The target is a transposase from Gammaproteobacteria.

Target sequence: MKMFLDTSVIYLHKAPVDFRKGINGLSFIVEQNMNLNPFSEALFVFCNRTRDKLKVLYWQRNGFCLWQKRLEKDKFAWPRKMPGKTLSLTEEQWHWLLDGLDIEKIKPHQALNYQSLN

Starting minibinder: GRRDYFEIEAAPRDRRGRLRTFRVSFYAYPDDEERTFRLSDEFVVTIIFYHNEEYNRANIVAIIVERLR

Modelled complex:
Amino acid sequence: MKMFLDTSVIYLHKAPVDFRKGINGLSFIVEQNMNLNPFSEALFVFCNRTRDKLKVLYWQRNGFCLWQKRLEKDKFAWPRKMPGKTLSLTEEQWHWLLDGLDIEKIKPHQALNYQSLN
Amino acid sequence: GRRDYFEIEAAPRDRRGRLRTFRVSFYAYPDDEERTFRLSDEFVVTIIFYHNEEYNRANIVAIIVERLR
Repeated sequence: MKMFLDTSVIYLHKAPVDFRKGINGLSFIVEQNMNLNPFSEALFVFCNRTRDKLKVLYWQRNGFCLWQKRLEKDKFAWPRKMPGKTLSLTEEQWHWLLDGLDIEKIKPHQALNYQSLN
Repeated sequence: GRRDYFEIEAAPRDRRGRLRTFRVSFYAYPDDEERTFRLSDEFVVTIIFYHNEEYNRANIVAIIVERLR
């Protein structure tokens, strides 16, 4: 059973979150602030104020899973300029973010595709 | 090299339906493919990493919690 292989929708919560919150606090944010279903099996992604830690919350069958990645010497390049309180990430954007890359500096080719209807 | 620190909290249900919360912590390197931890006599967790030479960091692609008995 694999939860992350190309089948999950990835939602990013832009505002920093207090990482003393656990599964219940983060699922409350998903419901109340993001207006999304925490049981949808999507990945819900959060960052702390100092940007050195990232948490992922998701529902898997009969329970929540929560994991954290901490960067030793770097900070996540958390998106700030893209509009909205919640972002939907492609799998490629998600992997770039996890690697510490700035997804706002990488131009998506797909955003220009329907401008070619001439 | 470029290692990153992970903490994983998993809350599987045992055979009686009780929620059993476990936490594991570890460092992972870019060429790591998999880690397995015995959580208890009942549970094992396997973590599978994305291996992509372009990104050069360990990234989790699956967390699999299995009941042993």

Every structure and every verdict on binding here is a computed prediction, not a measurement.

So if I introduce A11->Q + Y55->R into the binder, does predicted binding go down?

No, it goes up, and this variant becomes the working design. On the binder's first strand, A11 only grazes the target, whereas Q11 rests against target I23 and forms a backbone hydrogen bond with F64. In a binder loop, R55 gives up tyrosine's contact with target L101 but stays against D99 and hydrogen-bonds to its backbone. Either mutation could account for the gain.

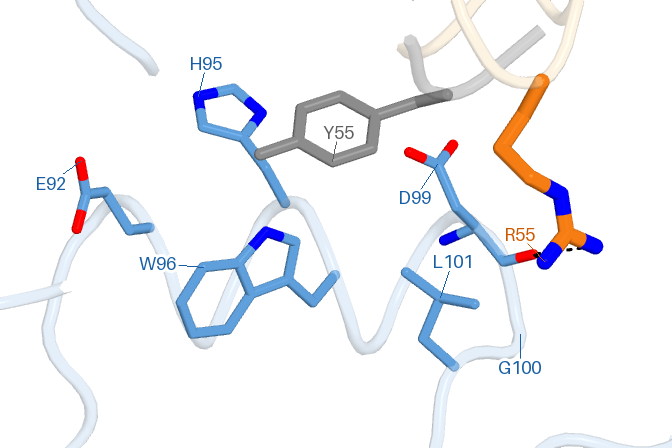
Y55->R near target H95, D99 and L101, with the old side chain gray, the new one orange and the target's residues blue. Here and below, any dashes link polar atoms that lie close in one sampled model; the text goes by what most predictions agree on, which may be fewer bonds.

For my report I need a short answer: what is the expected effect of I8->M + R55->K on binding?

Essentially none is expected, so the working design stays. Methionine at binder position 8 lies against target W67 as isoleucine does, suggesting that either hydrophobic side chain serves. K55 still touches target D99 but lacks the hydrogen bond. Binder R57 loses its salt bridge to target D74, while the fifth strand gains contacts that may compensate.

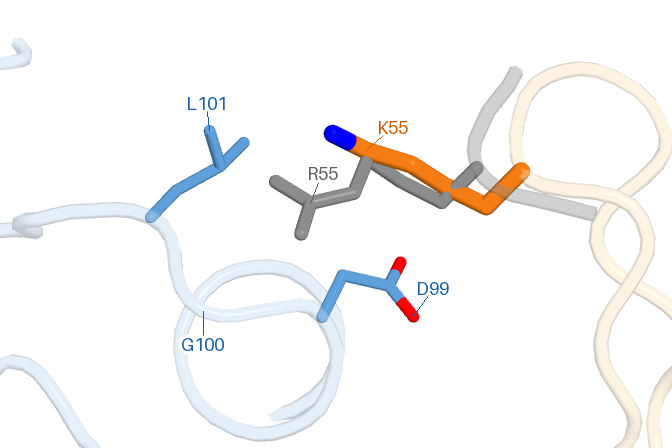
R55->K beside target D99, G100 and L101.

Would the Y50->E + I63->F variant be a stronger or a weaker candidate for binding the target?

Much weaker, by prediction. In the working design, Y50 brushes target H95, and I63, on the fifth strand, sits against target C65 and W67. The variant cannot be placed reliably on the target, so its contacts are unknown. A ring might crowd position 63, or a negative charge might be unwelcome at 50.

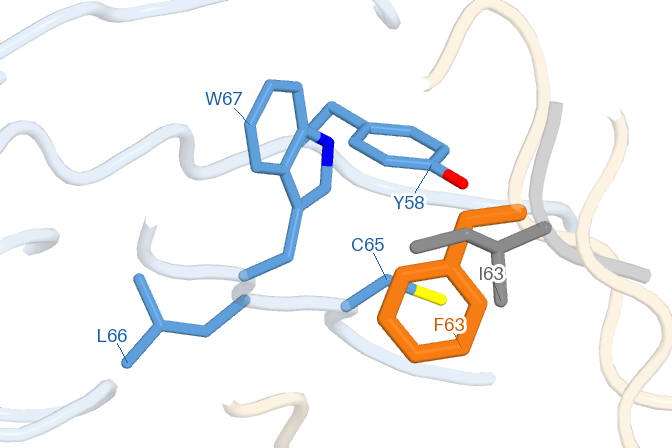
I63->F with target Y58, C65 and W67.

Is predicted binding lost with V61->W?

No, there is a large gain, and the mutation is carried forward. On the binder's fifth strand, valine touches target M3 and pairs its backbone with F4. Tryptophan lies against target F4 and L5, and the backbone pairing moves to L5. Its broad ring probably covers more of this hydrophobic stretch. New contacts also appear elsewhere, including a hydrogen bond from binder R13 to the backbone of target N62.

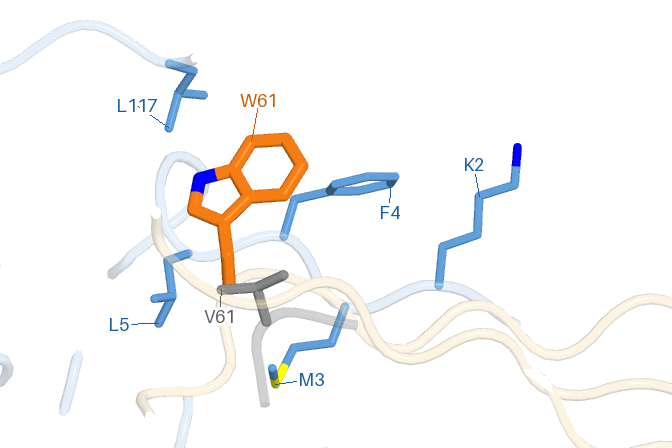
V61->W alongside target M3, F4 and L5.

Tell me plainly: does Q11->R + Y50->Q help or harm binding?

It harms predicted binding badly. R11 keeps glutamine's contacts with target I23 and F64 and adds a hydrogen bond to N24. On the binder's fourth strand, Q50 replaces packing against target H95 with a hydrogen bond. Meanwhile, binder R13 and I63 lose their bonds to the target backbone at N62 and M3. New hydrogen bonds at the mutated sites do not guarantee a better interface.

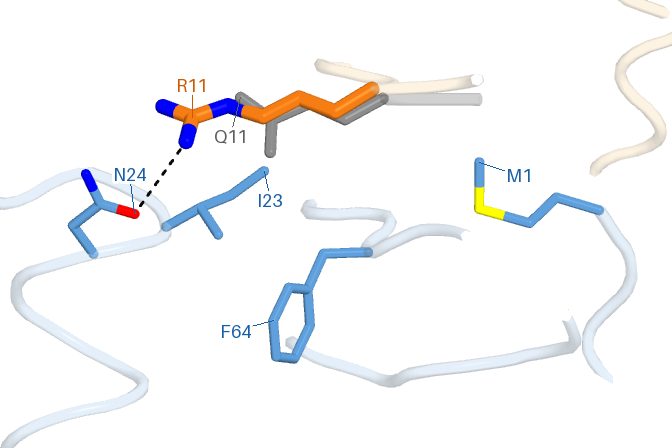
Q11->R near target I23, N24 and F64.

True or false: compared with the working design, F6->N + I64->R changes predicted binding very little?

True, and neither mutation is kept. Binder F6 leans on target W67 and K69, while N6 offers a hydrogen bond to W67 instead. I64 packs against target K2 and F4, while R64 only skims L5 and Q60. New contacts from binder N52 and R55 to target D99 may offset the lost packing.

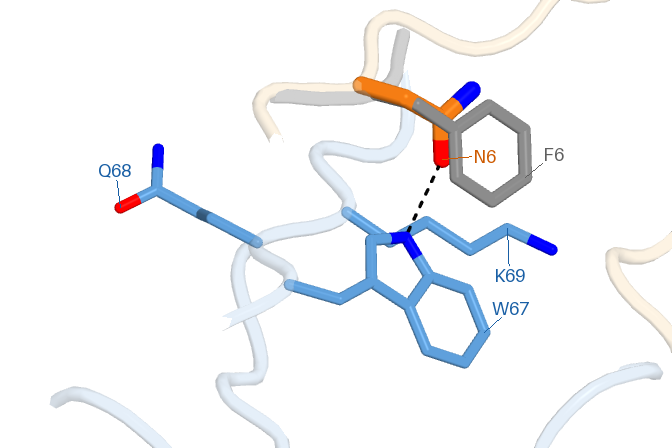
F6->N beside target W67, Q68 and K69.

If I introduce Q11->E + W61->V, does predicted binding go down?

Yes, it drops sharply, and no dependable bound arrangement emerges. The variant removes the tryptophan that lies on target F4 and L5, and puts a charge where glutamine meets target I23 and F64. Undoing the earlier gain at position 61 is a plausible cause, but the glutamate's share cannot be separated out.

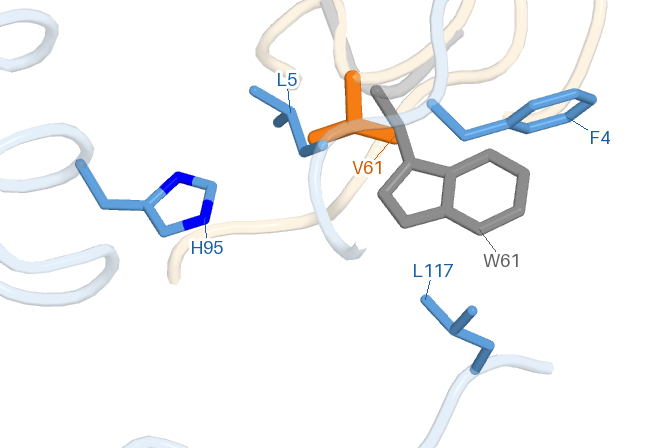
W61->V overlaid on the earlier design's pose, near target F4, L5 and H95.

Briefly, if you would be so kind, what is the expected effect of A10->K + P12->V?

It is expected to enhance binding, and both mutations join the working design. On the first strand, A10 hardly reaches the target, but K10 rests against target C65. V12 gives up proline's contact with target M1. Between them, binder Q11 gains packing on target G63 and F64 and another hydrogen bond to the F64 backbone. Valine suits a strand better than proline and may help this segment settle, though lysine's reach could matter as much.

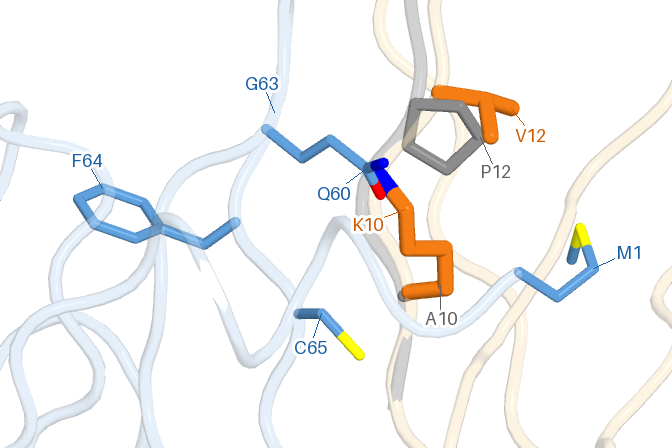
A10->K + P12->V with target M1, G63, F64 and C65.

Would R55->Q + W61->A make a stronger or a weaker candidate?

Neither; it is predicted to be equivalent, so R55 and W61 stay. Q55 keeps the contact with target D99 and adds L101. W61, by now lying against target M1, K2 and L5, gives way to an alanine that scarcely meets F4. This is surprising after tryptophan's earlier benefit. New contacts, such as binder I60 on target F4, may make up for the missing ring.

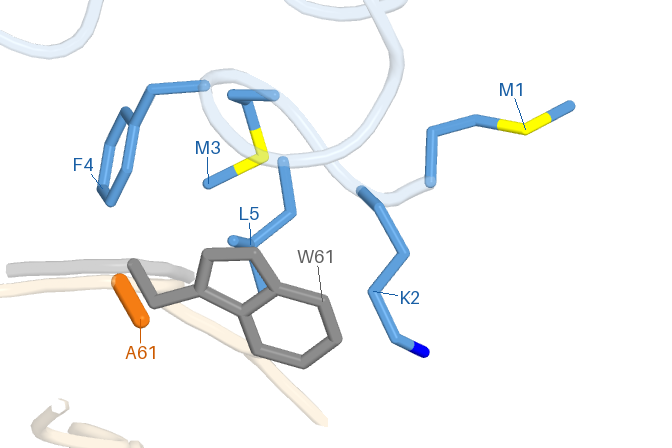
W61->A near target M1, K2, F4 and L5.

Is binding lost with I48->T + A62->S?

No, predicted binding improves, and both mutations are kept. Binder position 48, on the fourth strand, has no lasting target contact before or after. On the fifth, A62 grazes target F4 and S62 makes no steady contact. Binder R57 gains a hydrogen bond to the backbone of target D99, but other bonds disappear. The contacts do not explain this gain.

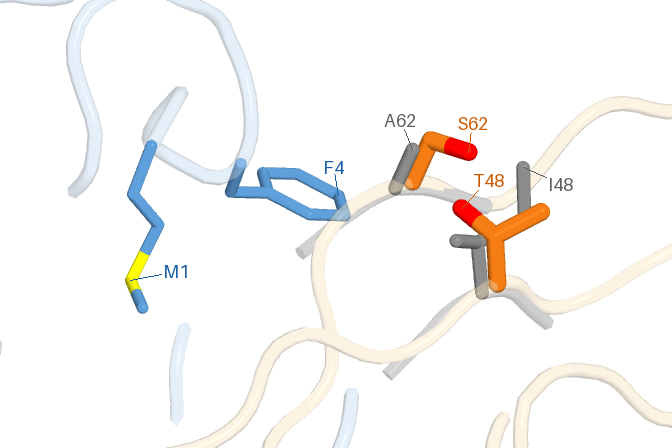
I48->T + A62->S, shown with target M1 and F4.

In plain terms, does E9->M + I60->F help or harm?

It does great harm to predicted binding. M9 retains glutamate's packing on target I23 and its backbone bond to L66, and also packs against L66. F60 keeps isoleucine's contact with target W67 and reaches F4. Binder F6, however, loses touch with W67. The larger residue at 60 may disturb the fit around that tryptophan, but neither mutation is tested alone.

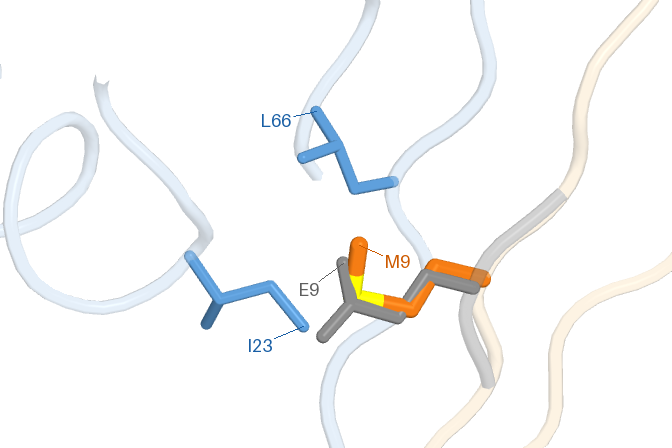
E9->M beside target I23 and L66.

True or false: R3->A + E9->D makes little difference to binding?

False; predicted binding deteriorates severely, and the variant has no trustworthy placement on the target. In the working design, loop residue R3 forms a salt bridge with target E72, which alanine cannot make. E9 lies against target I23, which the shorter aspartate may struggle to reach, and aspartate is also less suited to strands. Either change could be responsible.

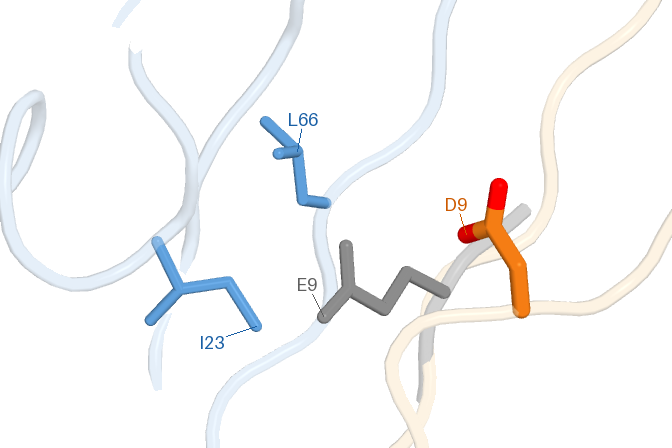
E9->D overlaid on the earlier design's pose, with target I23 and L66.

So if I introduce only Q11->F, does predicted binding go down?

Yes, it drops steeply. Phenylalanine preserves the contact with target I23 and the backbone pairing with F64, but loses glutamine's packing on G63 and F64 and its extra hydrogen bond to the F64 backbone. Binder R3 also loses its salt bridge to target E72. A slender, neutral amide seems to suit this stretch of backbone, which would also fit the poor showing of the variants carrying R11 or E11.

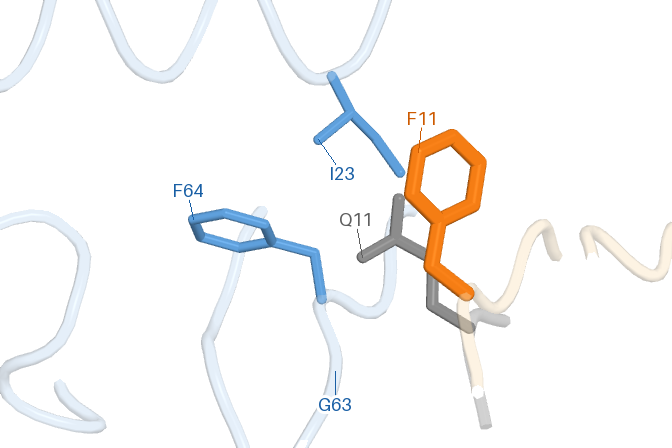
Q11->F with target I23, G63 and F64.

May I have a short answer on the expected effect of K10->V + H51->Y?

It is expected to diminish binding. Valine touches target C65 as lysine does, and binder position 51, on the fourth strand, has no steady target contact with either side chain. Binder R57 loses its hydrogen bond to the backbone of target D99, but the mutated sites themselves offer no clear explanation.

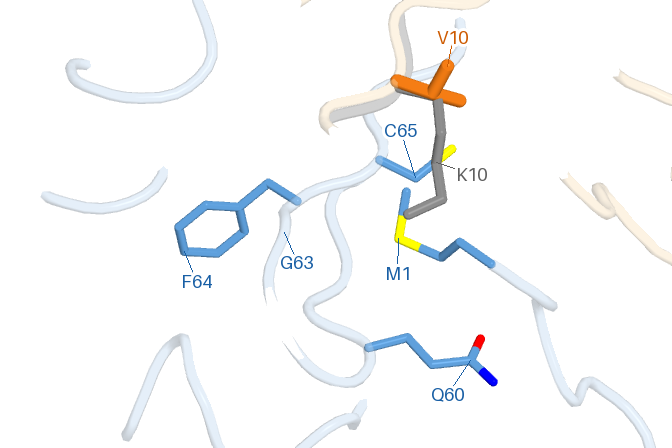
K10->V near target Q60, F64 and C65.

Would the V44->R + Y50->E variant be a stronger or a weaker candidate?

Far weaker, the prediction suggests. Binder position 44, on the fourth strand, makes no steady contact either way, and E50 keeps only a trace of tyrosine's contact with target H95. The salt bridge from binder R3 to target E72 also goes. Both variants with E50 fare badly, which casts suspicion on that charge, although each carries another mutation.

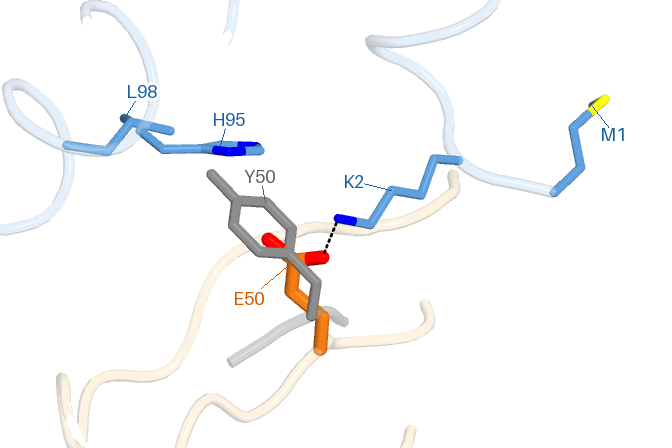
Y50->E near target H95 and L98.

Is predicted binding lost with Y50->N?

No, it is preserved, though the working design keeps tyrosine. Asparagine gives up most of the contact with target H95, while binder R55 moves against H95 and forms a salt bridge with target D99. The ring thus appears dispensable, and its removal alone is unlikely to explain the losses in the E50 and Q50 variants.

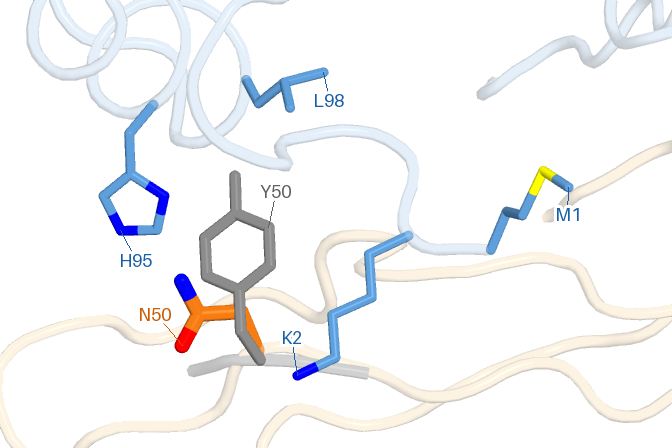
Y50->N near target H95 and L98.

Tell me plainly: does Y5->W + N59->M help or harm?

It harms predicted binding greatly. W5 packs and pairs its backbone with target R70 just as tyrosine does. On the fifth strand, N59 touches target L98 and hydrogen-bonds to K69 and D99, whereas M59 packs against H95, L98 and D99 without those bonds. Losing a polar link between charged residues is a plausible cause, though W5 may contribute, and binder R2 also loses its salt bridge to target D74.

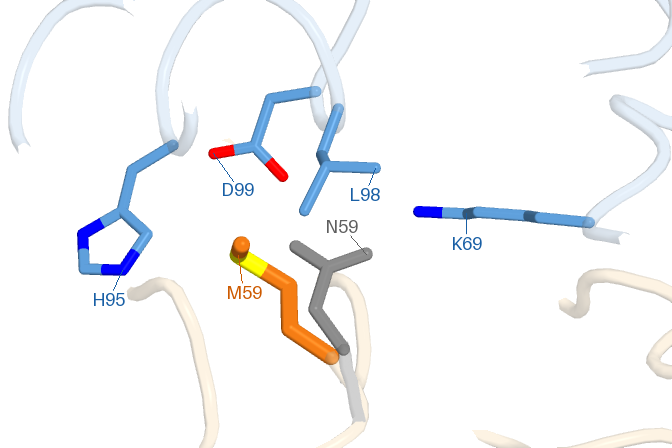
N59->M among target K69, H95, L98 and D99.

True or false: compared with the working design, N52->F changes predicted binding very little?

True, so asparagine stays. In its binder loop, N52 rests against target D99, and phenylalanine reaches both D99 and H95. There seems to be room for a ring beside this target helix, but the added contact brings no clear benefit.

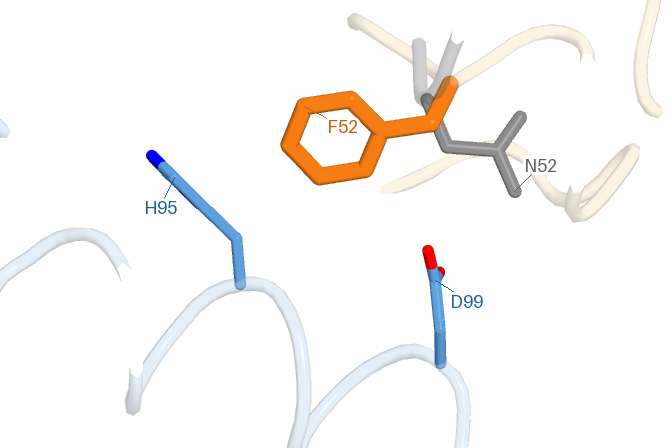
N52->F beside target H95 and D99.

If I introduce F6->W + I63->W, does predicted binding go down?

Yes, it drops a long way. W6 keeps phenylalanine's contacts with target W67 and K69, but W63 touches target C65 in place of isoleucine's contact with W67. Together with the earlier F63 variant, this suggests that aromatic bulk fits poorly at binder position 63, although neither variant isolates the effect.

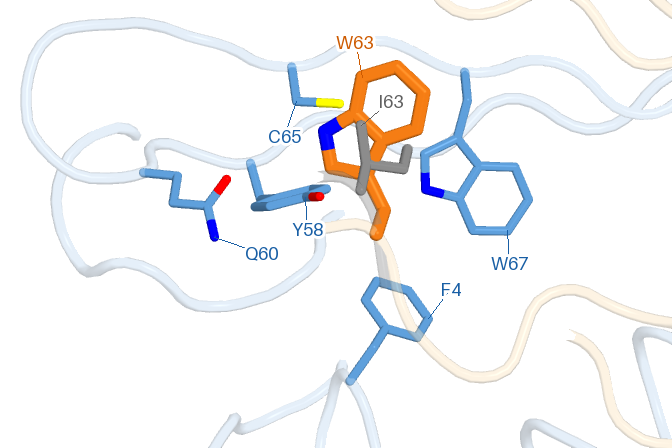
I63->W with target Y58, Q60, C65 and W67.

Which design comes out best overall?

It carries A10->K + A11->Q + P12->V + I48->T + Y55->R + V61->W + A62->S and is predicted to bind far better than the start.

Its sequence: GRRDYFEIEKQVRDRRGRLRTFRVSFYAYPDDEERTFRLSDEFVVTITFYHNEERNRANIWSIIVERLR

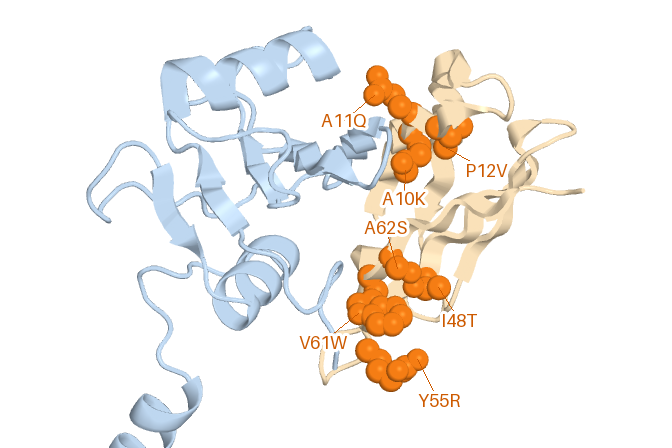
The whole final complex, with the target pale blue, the binder pale orange and side chains that differ from the start as orange spheres.

What does this target want from a binder?

The predictions favor a first strand that pairs its backbone with target F64, L66, Q68 and R70. Glutamine is preferred at binder position 11, with K10 and V12 favored as a pair. Hydrophobic residues at binder positions 6, 8, 60 and 63 gather around target W67. Tryptophan at 61 outperforms valine against the target's N-terminal stretch, although alanine is tolerated alongside Q55. The best design also has salt bridges from binder R2, R3 and D4 to target D74, E72 and K69, respectively, and hydrogen bonds from binder N59 to target K69 and D99.

Binder positions 52 and 55 appear forgiving, and 50 accepts asparagine. The predictions argue most directly against phenylalanine at 11. On the weaker evidence of paired mutations, they also disfavor charge at 11, aromatics at 60 or 63, glutamate at 50, and replacing R3, E9 or N59.